Designing a nanobody against a phage tail assembly protein

Target, a phage tail assembly protein: MARYDHEKLIEGLNNLTGFDFTKAELRVRREGDVMPDITFSKRFQAEIAAIALKESAKVLMTMPISDFAEMCAEVGVFLLRGSAEKKGLHLDNNAEELPSDLESAEA

Starting nanobody, numbered sequentially: QVQLVESGGGLVQPGGRLRLSCAASGFTFSRWPMQWYRQSPGTERELVAAISHKGDPLDYGDSVKGRFTISRDNAKTTVYLEMNSLKPEDTATYYCSAFISGEFYWGRGTQVTVSS

Predicted complex (target, then binder):
């Protein structure tokens, strides 16, 4: 049986699409979240994590607060990477990157 | 050290009922939420129900709302799933789970088969 961990979160985040983003935003807006840019809402970040991990957000929110905050921050960084790169900012050192998709399926 | 042992699965006719139990040991049961998940062949694991450490239900899967009830007995370190109005699509292996300090722990599962 699979365990929750950081690697599973990142893998799950890479598999999400705009449909998942919209679903999560709709849910948290219905709960009364009025954050102008929803990507900064902890509640939204938790919802995205839950979708990526295929878990209940309510269960994930039972974590100790420092673990919960760390999980949410990881989602926030993931969502900001595209924006930071578009503005010419890099969140990591400029490392040589493999082309997307190139070598994927090979063993 | 964490041990979760499910029981109560079996074969039942559509419309029937079952009660699953999960005996827990190796951790402070009353401090942590517990869950039931299920998985059928060819599908991904899905949440069935979750319950807080105090015994308040946290969540149910959409397909089981109104038919399944999760509960726990902290003195017996046991979590339960009452399953009513069972349908063939409820056929799956049911897993007990504990979410301890950000990590999920799993039992070995018990099979539930709903068939005439």
């Amino acid at each position: 049986m699979a365990r929750y961990d950081h690697e599973k979160l990142i893998e799950g985040l890479n598999n999400l699409t705009g449909f998942d983003f919209t679903k999560a935003e709709l849910r948290v807006r219905r709960e009364g979240d009025v954050m102008p840019d929803i990507t900064f809402s902890k509640r939204f970040q938790a919802e995205i994590a839950a979708i990526a991990l295929k878990e209940s957000a309510k269960v994930l929110m039972t974590m100790p607060i420092s673990d919960f905050a760390e999980m949410c921050a990881e989602v926030g960084v993931f969502l900001l990477r595209g924006s930071a790169e578009k503005k010419g900012l890099h969140l990591d050192n400029n490392a040589e990157e493999l082309p997307s998709d190139l070598e994927s399926a090979e063993a | 050290q964490v041990q979760l042992v499910e029981s109560g699965g079996g074969l039942v006719q559509p419309g029937g009922r079952l009660r699953l139990s999960c005996a827990a040991s190796g951790f402070t049961f009353s401090r942590w939420p517990m869950q039931w998940y299920r998985q059928s062949p060819g599908t991904e694991r899905e949440l069935v129900a979750a319950i807080s450490h105090k015994g308040d239900p946290l969540d149910y899967g959409d397909s089981v709302k109104g038919r399944f009830t999760i509960s726990r007995d902290n003195a017996k370190t046991t979590v339960y799933l009452e399953m009513n109005s069972l349908k063939p699509e409820d056929t799956a292996t049911y897993y007990c789970s504990a979410f301890i300090s950000g990590e999920f722990y799993w039992g070995r599962g018990t099979q539930v088969t709903v068939s005439s």

None of these binders has been made or assayed, so all structures and binding effects are predictions.

1. The substitution p.Ser101Val, in CDR3, underperforms the starting design in silico. Ser101 only grazes target Pro64 and Asp67, and with valine the model cannot place the binder reliably, so contacts offer no explanation. The starting design remains the incumbent.

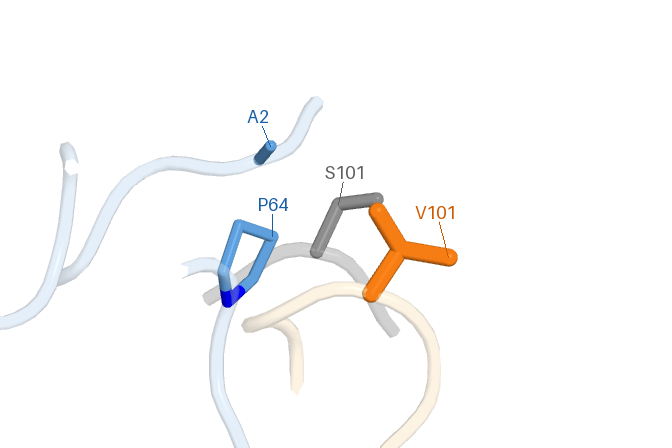
The p.Ser101Val site with target Ala2 and Pro64, showing the old side chain in gray, the new one in orange and target residues in blue. Throughout, dashed lines are the polar contacts of just the one model drawn; the text counts only contacts that most of the models share.

2. With p.Gly102Ala, also in CDR3, predicted affinity is higher. Glycine brushes target Tyr4 and Met63, whereas alanine rests against Arg3, Met63 and Asp67 and forms a backbone-to-backbone hydrogen bond with Tyr4. Binder Asp59 also gains contact with target Lys58. The methyl group probably fills a small space and steadies the loop. This candidate becomes the incumbent.

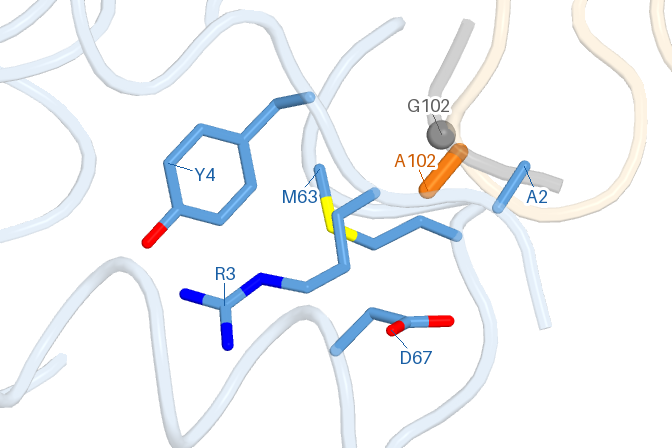
The p.Gly102Ala site with target Arg3, Tyr4, Met63 and Asp67.

3. Next along CDR3, p.Glu103Phe leaves predicted binding essentially unchanged. Glutamate has no lasting partner, while phenylalanine lies against target Met1, Ala2 and Arg3. Chain ends are often mobile, so covering this one may be worth little. Glu103 stays.

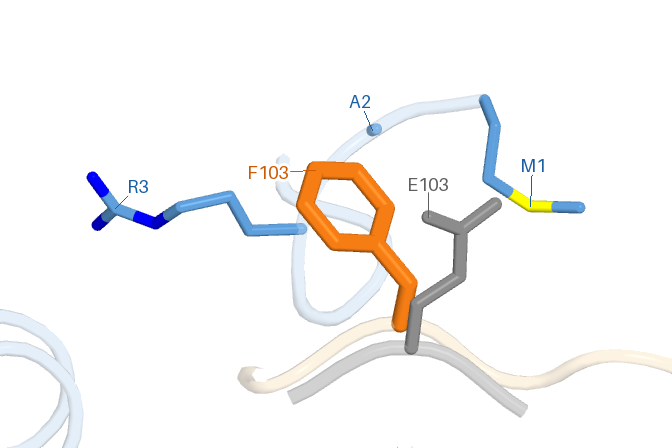
The p.Glu103Phe site with target Met1, Ala2 and Arg3.

4. The pair p.Asp56Glu/p.Ser101Asn outperforms the incumbent in silico. Neither acid at position 56, in CDR2, keeps steady contact with the target. In CDR3, Ser101 skims target Arg3, Pro64 and Asp67, while the larger asparagine settles against Arg3. That contact is a plausible source of the gain, although the two effects are not separated. Both substitutions are carried forward.

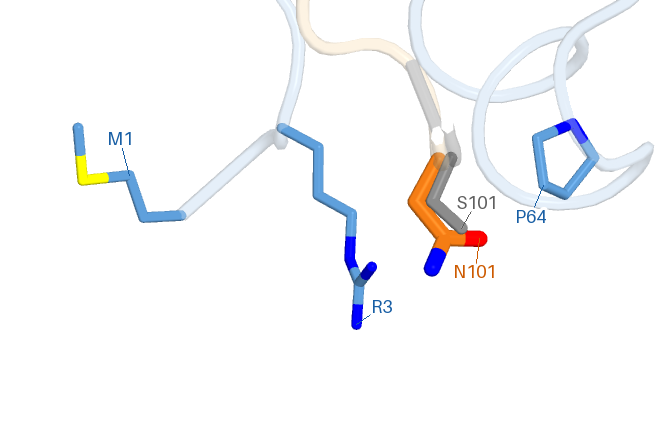
The p.Ser101Asn site with target Met1, Arg3 and Pro64.

5. Predicted binding is weaker with p.Asn101Lys/p.Phe104Arg, both in CDR3. Lysine loosens the contact with target Arg3, itself positively charged. Arginine forms a salt bridge with target Glu55 but gives up the aromatic ring's packing against Glu55 and Val59. Elsewhere, binder Leu47 meets target Ser56, and binder Leu58 makes a backbone hydrogen bond with target Lys58. These gains apparently fail to offset the losses, and the pair is dropped.

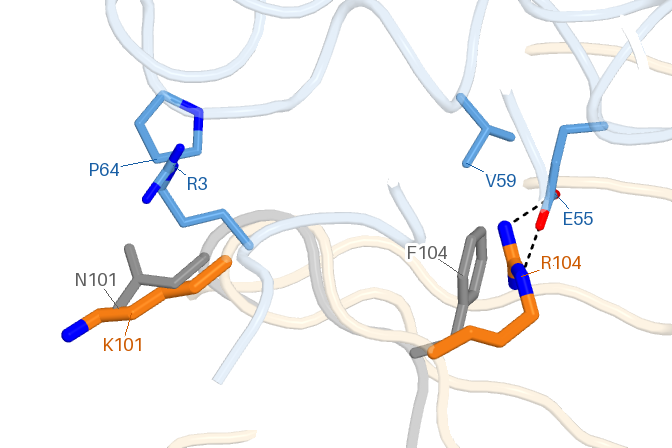
The p.Asn101Lys/p.Phe104Arg sites with target Arg3, Glu55, Val59 and Pro64.

6. In CDR2, p.Ala50Ser makes the nanobody far less likely to bind, by the model. Both residues make only glancing contact with target Val59, so the contacts do not account for the drop. A hydroxyl may be costly in a nonpolar setting. Ala50 is retained.

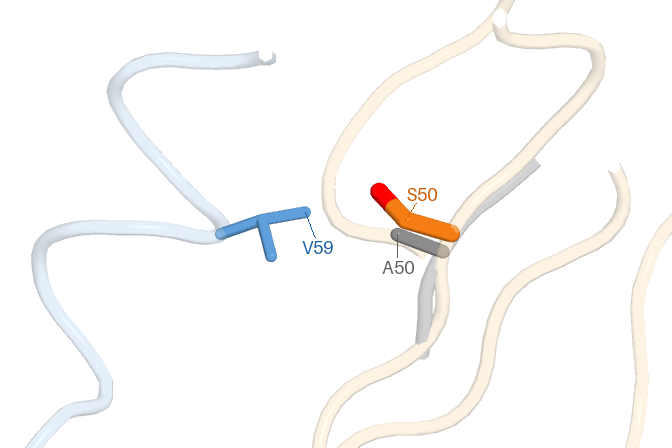
The p.Ala50Ser site with target Val59.

7. The CDR3 substitution p.Glu103Met performs on a par with the incumbent in silico. Glutamate, which now leans on target Arg3, gives way to a methionine touching Ala2, and binder Ala102 gains contact with target Tyr4. As with phenylalanine, nonpolar contact at the target's N-terminus brings no evident advantage, and the incumbent stands.

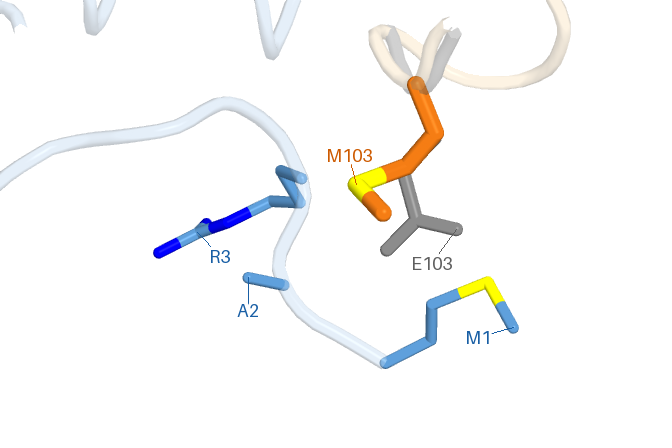
The p.Glu103Met site with target Met1, Ala2 and Arg3.

8. Predicted affinity is lower for p.Asn101Gln in CDR3. Asparagine sits against target Arg3, but glutamine only brushes Arg3, Pro64 and Asp67. The amide is the same, one methylene farther out, which suggests that length and shape matter here. Asn101 stays.

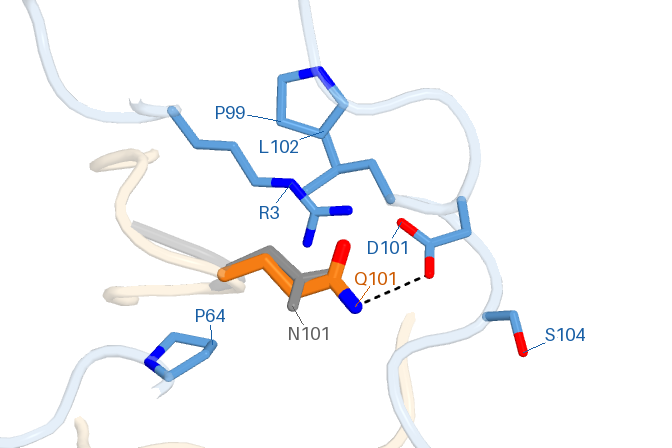
The p.Asn101Gln site with target Arg3 and Pro64, along with target Pro99, Asp101, Leu102 and Ser104, the old binder being overlaid on the new pose.

9. The CDR3 pair p.Ala102Asp/p.Glu103Asp is expected to hurt binding greatly. Asp102 keeps alanine's contacts with target Arg3, Met63 and Asp67 and adds Tyr4, but brings a negative charge close to Asp67. The shorter acid at 103 loses its firm contact with Arg3. Repulsion and lost reach may both contribute, despite new contacts from binder Leu47 to target Ser56 and binder Leu58 to target Val59. Neither substitution is kept.

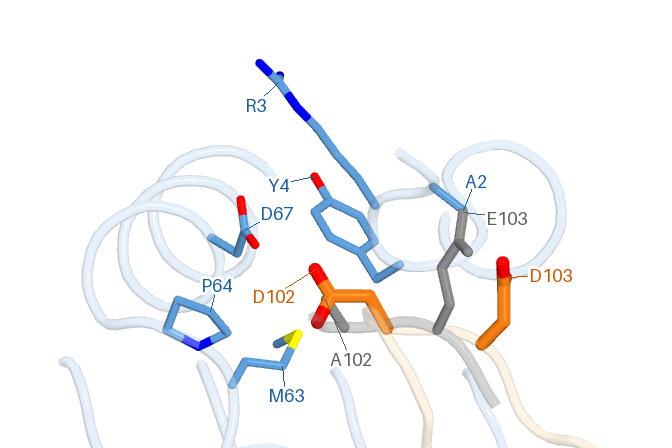
The p.Ala102Asp/p.Glu103Asp sites with target Arg3, Tyr4, Met63 and Asp67.

10. In the framework, p.Leu47Lys gives much weaker predicted binding. Lysine presses against target Ser56, which leucine only grazes, so the contacts alone do not explain the loss. A positive charge may be unwelcome beside a target segment carrying Lys54 and Lys58, or leucine may support the nanobody's own surface. Leu47 remains.

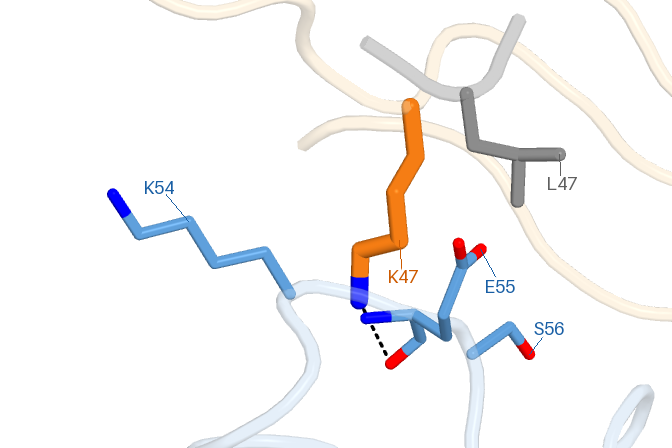
The p.Leu47Lys site with target Lys54, Glu55 and Ser56.

11. Combining framework and CDR3 substitutions, p.Leu47Pro/p.Ala102Gln underperforms by a wide margin in silico. No dependable pose emerges to compare with Leu47's light touch on target Ser56 or Ala102's fit against Arg3, Met63 and Asp67. Proline could distort the framework strand, and glutamine could crowd alanine's site, but neither can be singled out. The incumbent is unchanged.

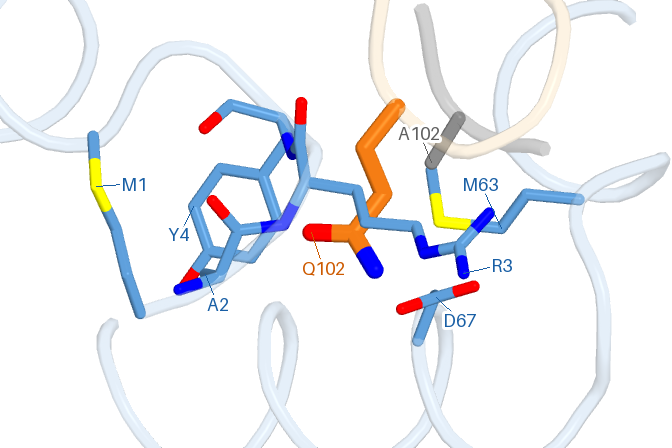
The p.Ala102Gln site with target Arg3, Tyr4, Met63 and Asp67, the variant being overlaid on the earlier design's pose.

12. With p.Ala102Gly/p.Glu103Val in CDR3, the nanobody is less likely to bind, by the model. Glycine replaces alanine's close packing with faint contacts to target Arg3, Met63 and Pro64. Valine loses glutamate's contact with Arg3 and finds no steady alternative. The result agrees with candidate 2 on the value of the methyl group, though valine may share the cost. The pair is discarded.

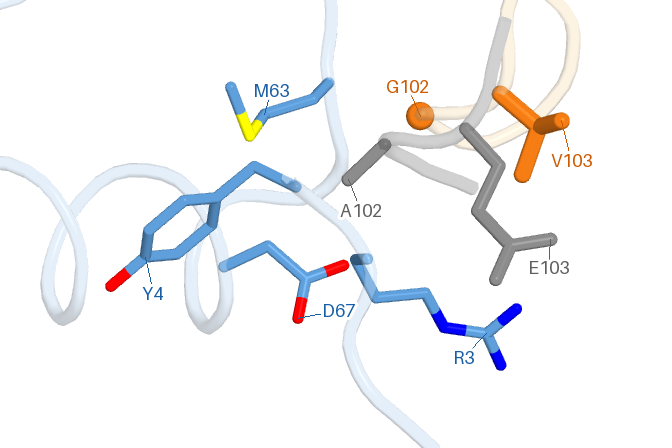
The p.Ala102Gly/p.Glu103Val sites with target Arg3, Tyr4, Met63 and Asp67.

13. Predicted affinity is far lower for p.Asn101Gly/p.Ala102Gly in CDR3. The side chains that meet target Arg3, and in alanine's case Met63 and Asp67 too, are removed, and the modelled pose becomes uncertain. Adjacent glycines may also leave the loop too flexible. The incumbent holds.

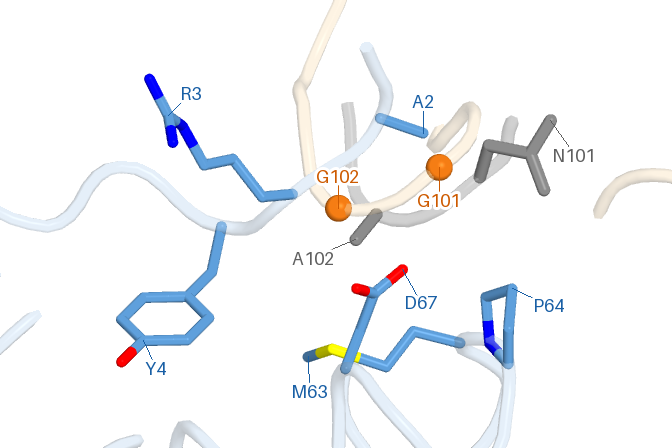
The p.Asn101Gly/p.Ala102Gly sites with target Arg3, Tyr4, Met63, Pro64 and Asp67.

14. The CDR3 substitution p.Glu103Gln is expected to help binding greatly. Glutamate merely rests against target Arg3, whereas glutamine hydrogen-bonds to its backbone, and binder Ala102 gains contact with target Tyr4. An amide can donate a hydrogen bond, which a carboxylate cannot. Phenylalanine and methionine also remove the charge without benefit, so the new bond is the likelier explanation. This candidate becomes the incumbent.

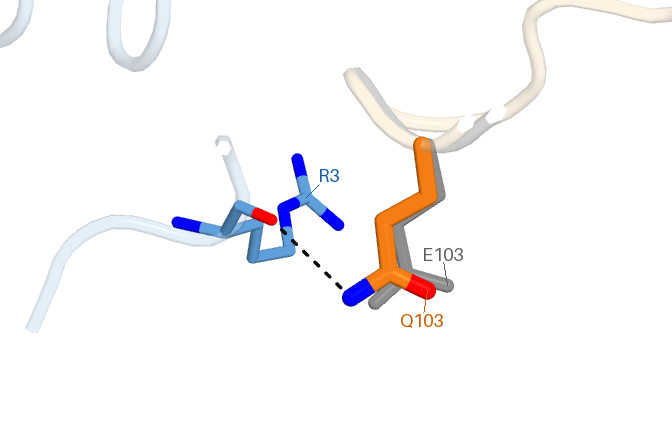
The p.Glu103Gln site with target Arg3.

15. For p.Asn101Leu in CDR3, predicted affinity hardly moves. In the incumbent, asparagine both touches target Arg3 and hydrogen-bonds to it. Leucine keeps the packing without the bond, and binder Trp32 loses contact with target Pro64. Leucine and asparagine have similar length and branching, so shape may count for more than polarity here. Asn101 is retained.

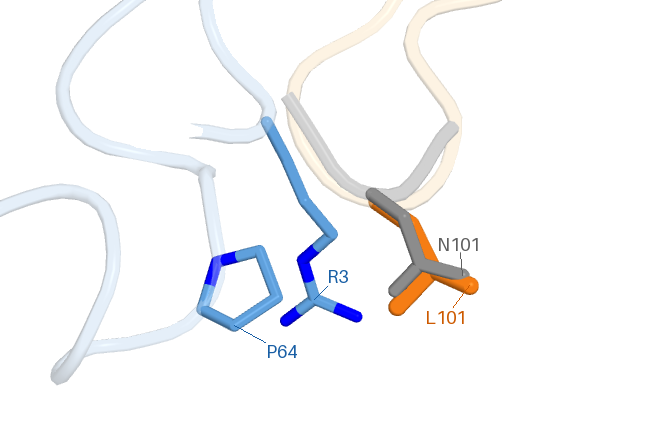
The p.Asn101Leu site with target Arg3 and Pro64.

16. At the same position, p.Asn101Gly makes predicted binding much weaker. Both the hydrogen bond and the packing against target Arg3 disappear, leaving only fleeting contact with Arg3 and Pro64. Since leucine is tolerated, lost bulk or added flexibility probably matters more than the lost bond. The substitution is rejected.

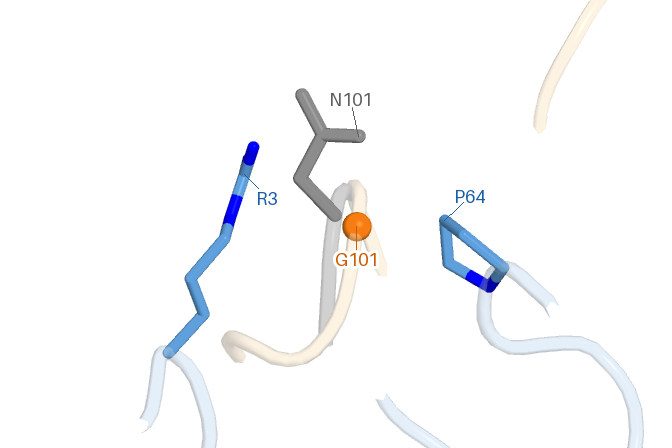
The p.Asn101Gly site with target Arg3 and Pro64.

The best design overall is candidate 14, carrying p.Asp56Glu/p.Ser101Asn/p.Gly102Ala/p.Glu103Gln. It far outperforms the starting design in silico, and its interface is modelled with confidence.

Final sequence: QVQLVESGGGLVQPGGRLRLSCAASGFTFSRWPMQWYRQSPGTERELVAAISHKGEPLDYGDSVKGRFTISRDNAKTTVYLEMNSLKPEDTATYYCSAFINAQFYWGRGTQVTVSS

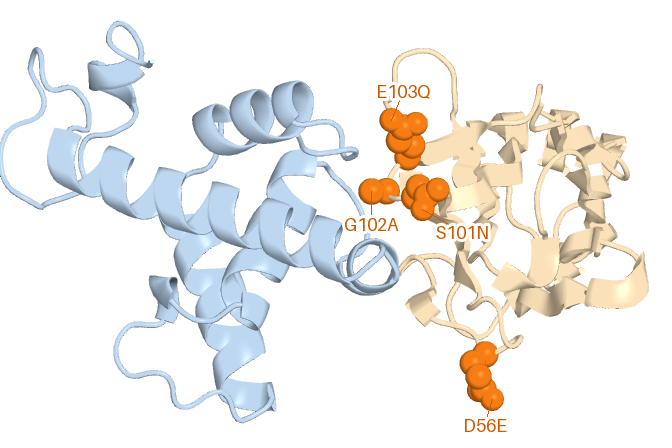
The whole final complex, with the target in pale blue, the binder in pale orange and side chains that differ from the start as orange spheres.

The predictions favor a binder that engages two parts of this target. Along the stretch from target Lys54 to Pro64, binder Phe99 covers Val59, Leu60 and Met63, while Phe104 and Gln35 also meet Val59. In CDR1, Trp32 and Pro33 lie against target Pro64 and Thr62. Polar links come from binder Tyr37 to target Glu55, Glu44 to Lys54, and Asp59 to Ser56. Of these binder positions only 104 is varied, and only in a pair, so their roles are inferred mainly from the modelled structure.

Around target Arg3, Tyr4, Met63 and Asp67, the predictions favor a closely fitted CDR3: an asparagine- or leucine-shaped side chain at 101, a small alanine at 102, and a hydrogen-bonding glutamine at 103, where nonpolar bulk adds little. They also favor keeping Leu47 and Ala50 over lysine and serine. They argue against glycine at 101 or 102, valine or glutamine at 101 and, on evidence from paired substitutions only, an acid facing target Asp67 or positive charges at 101 and 104.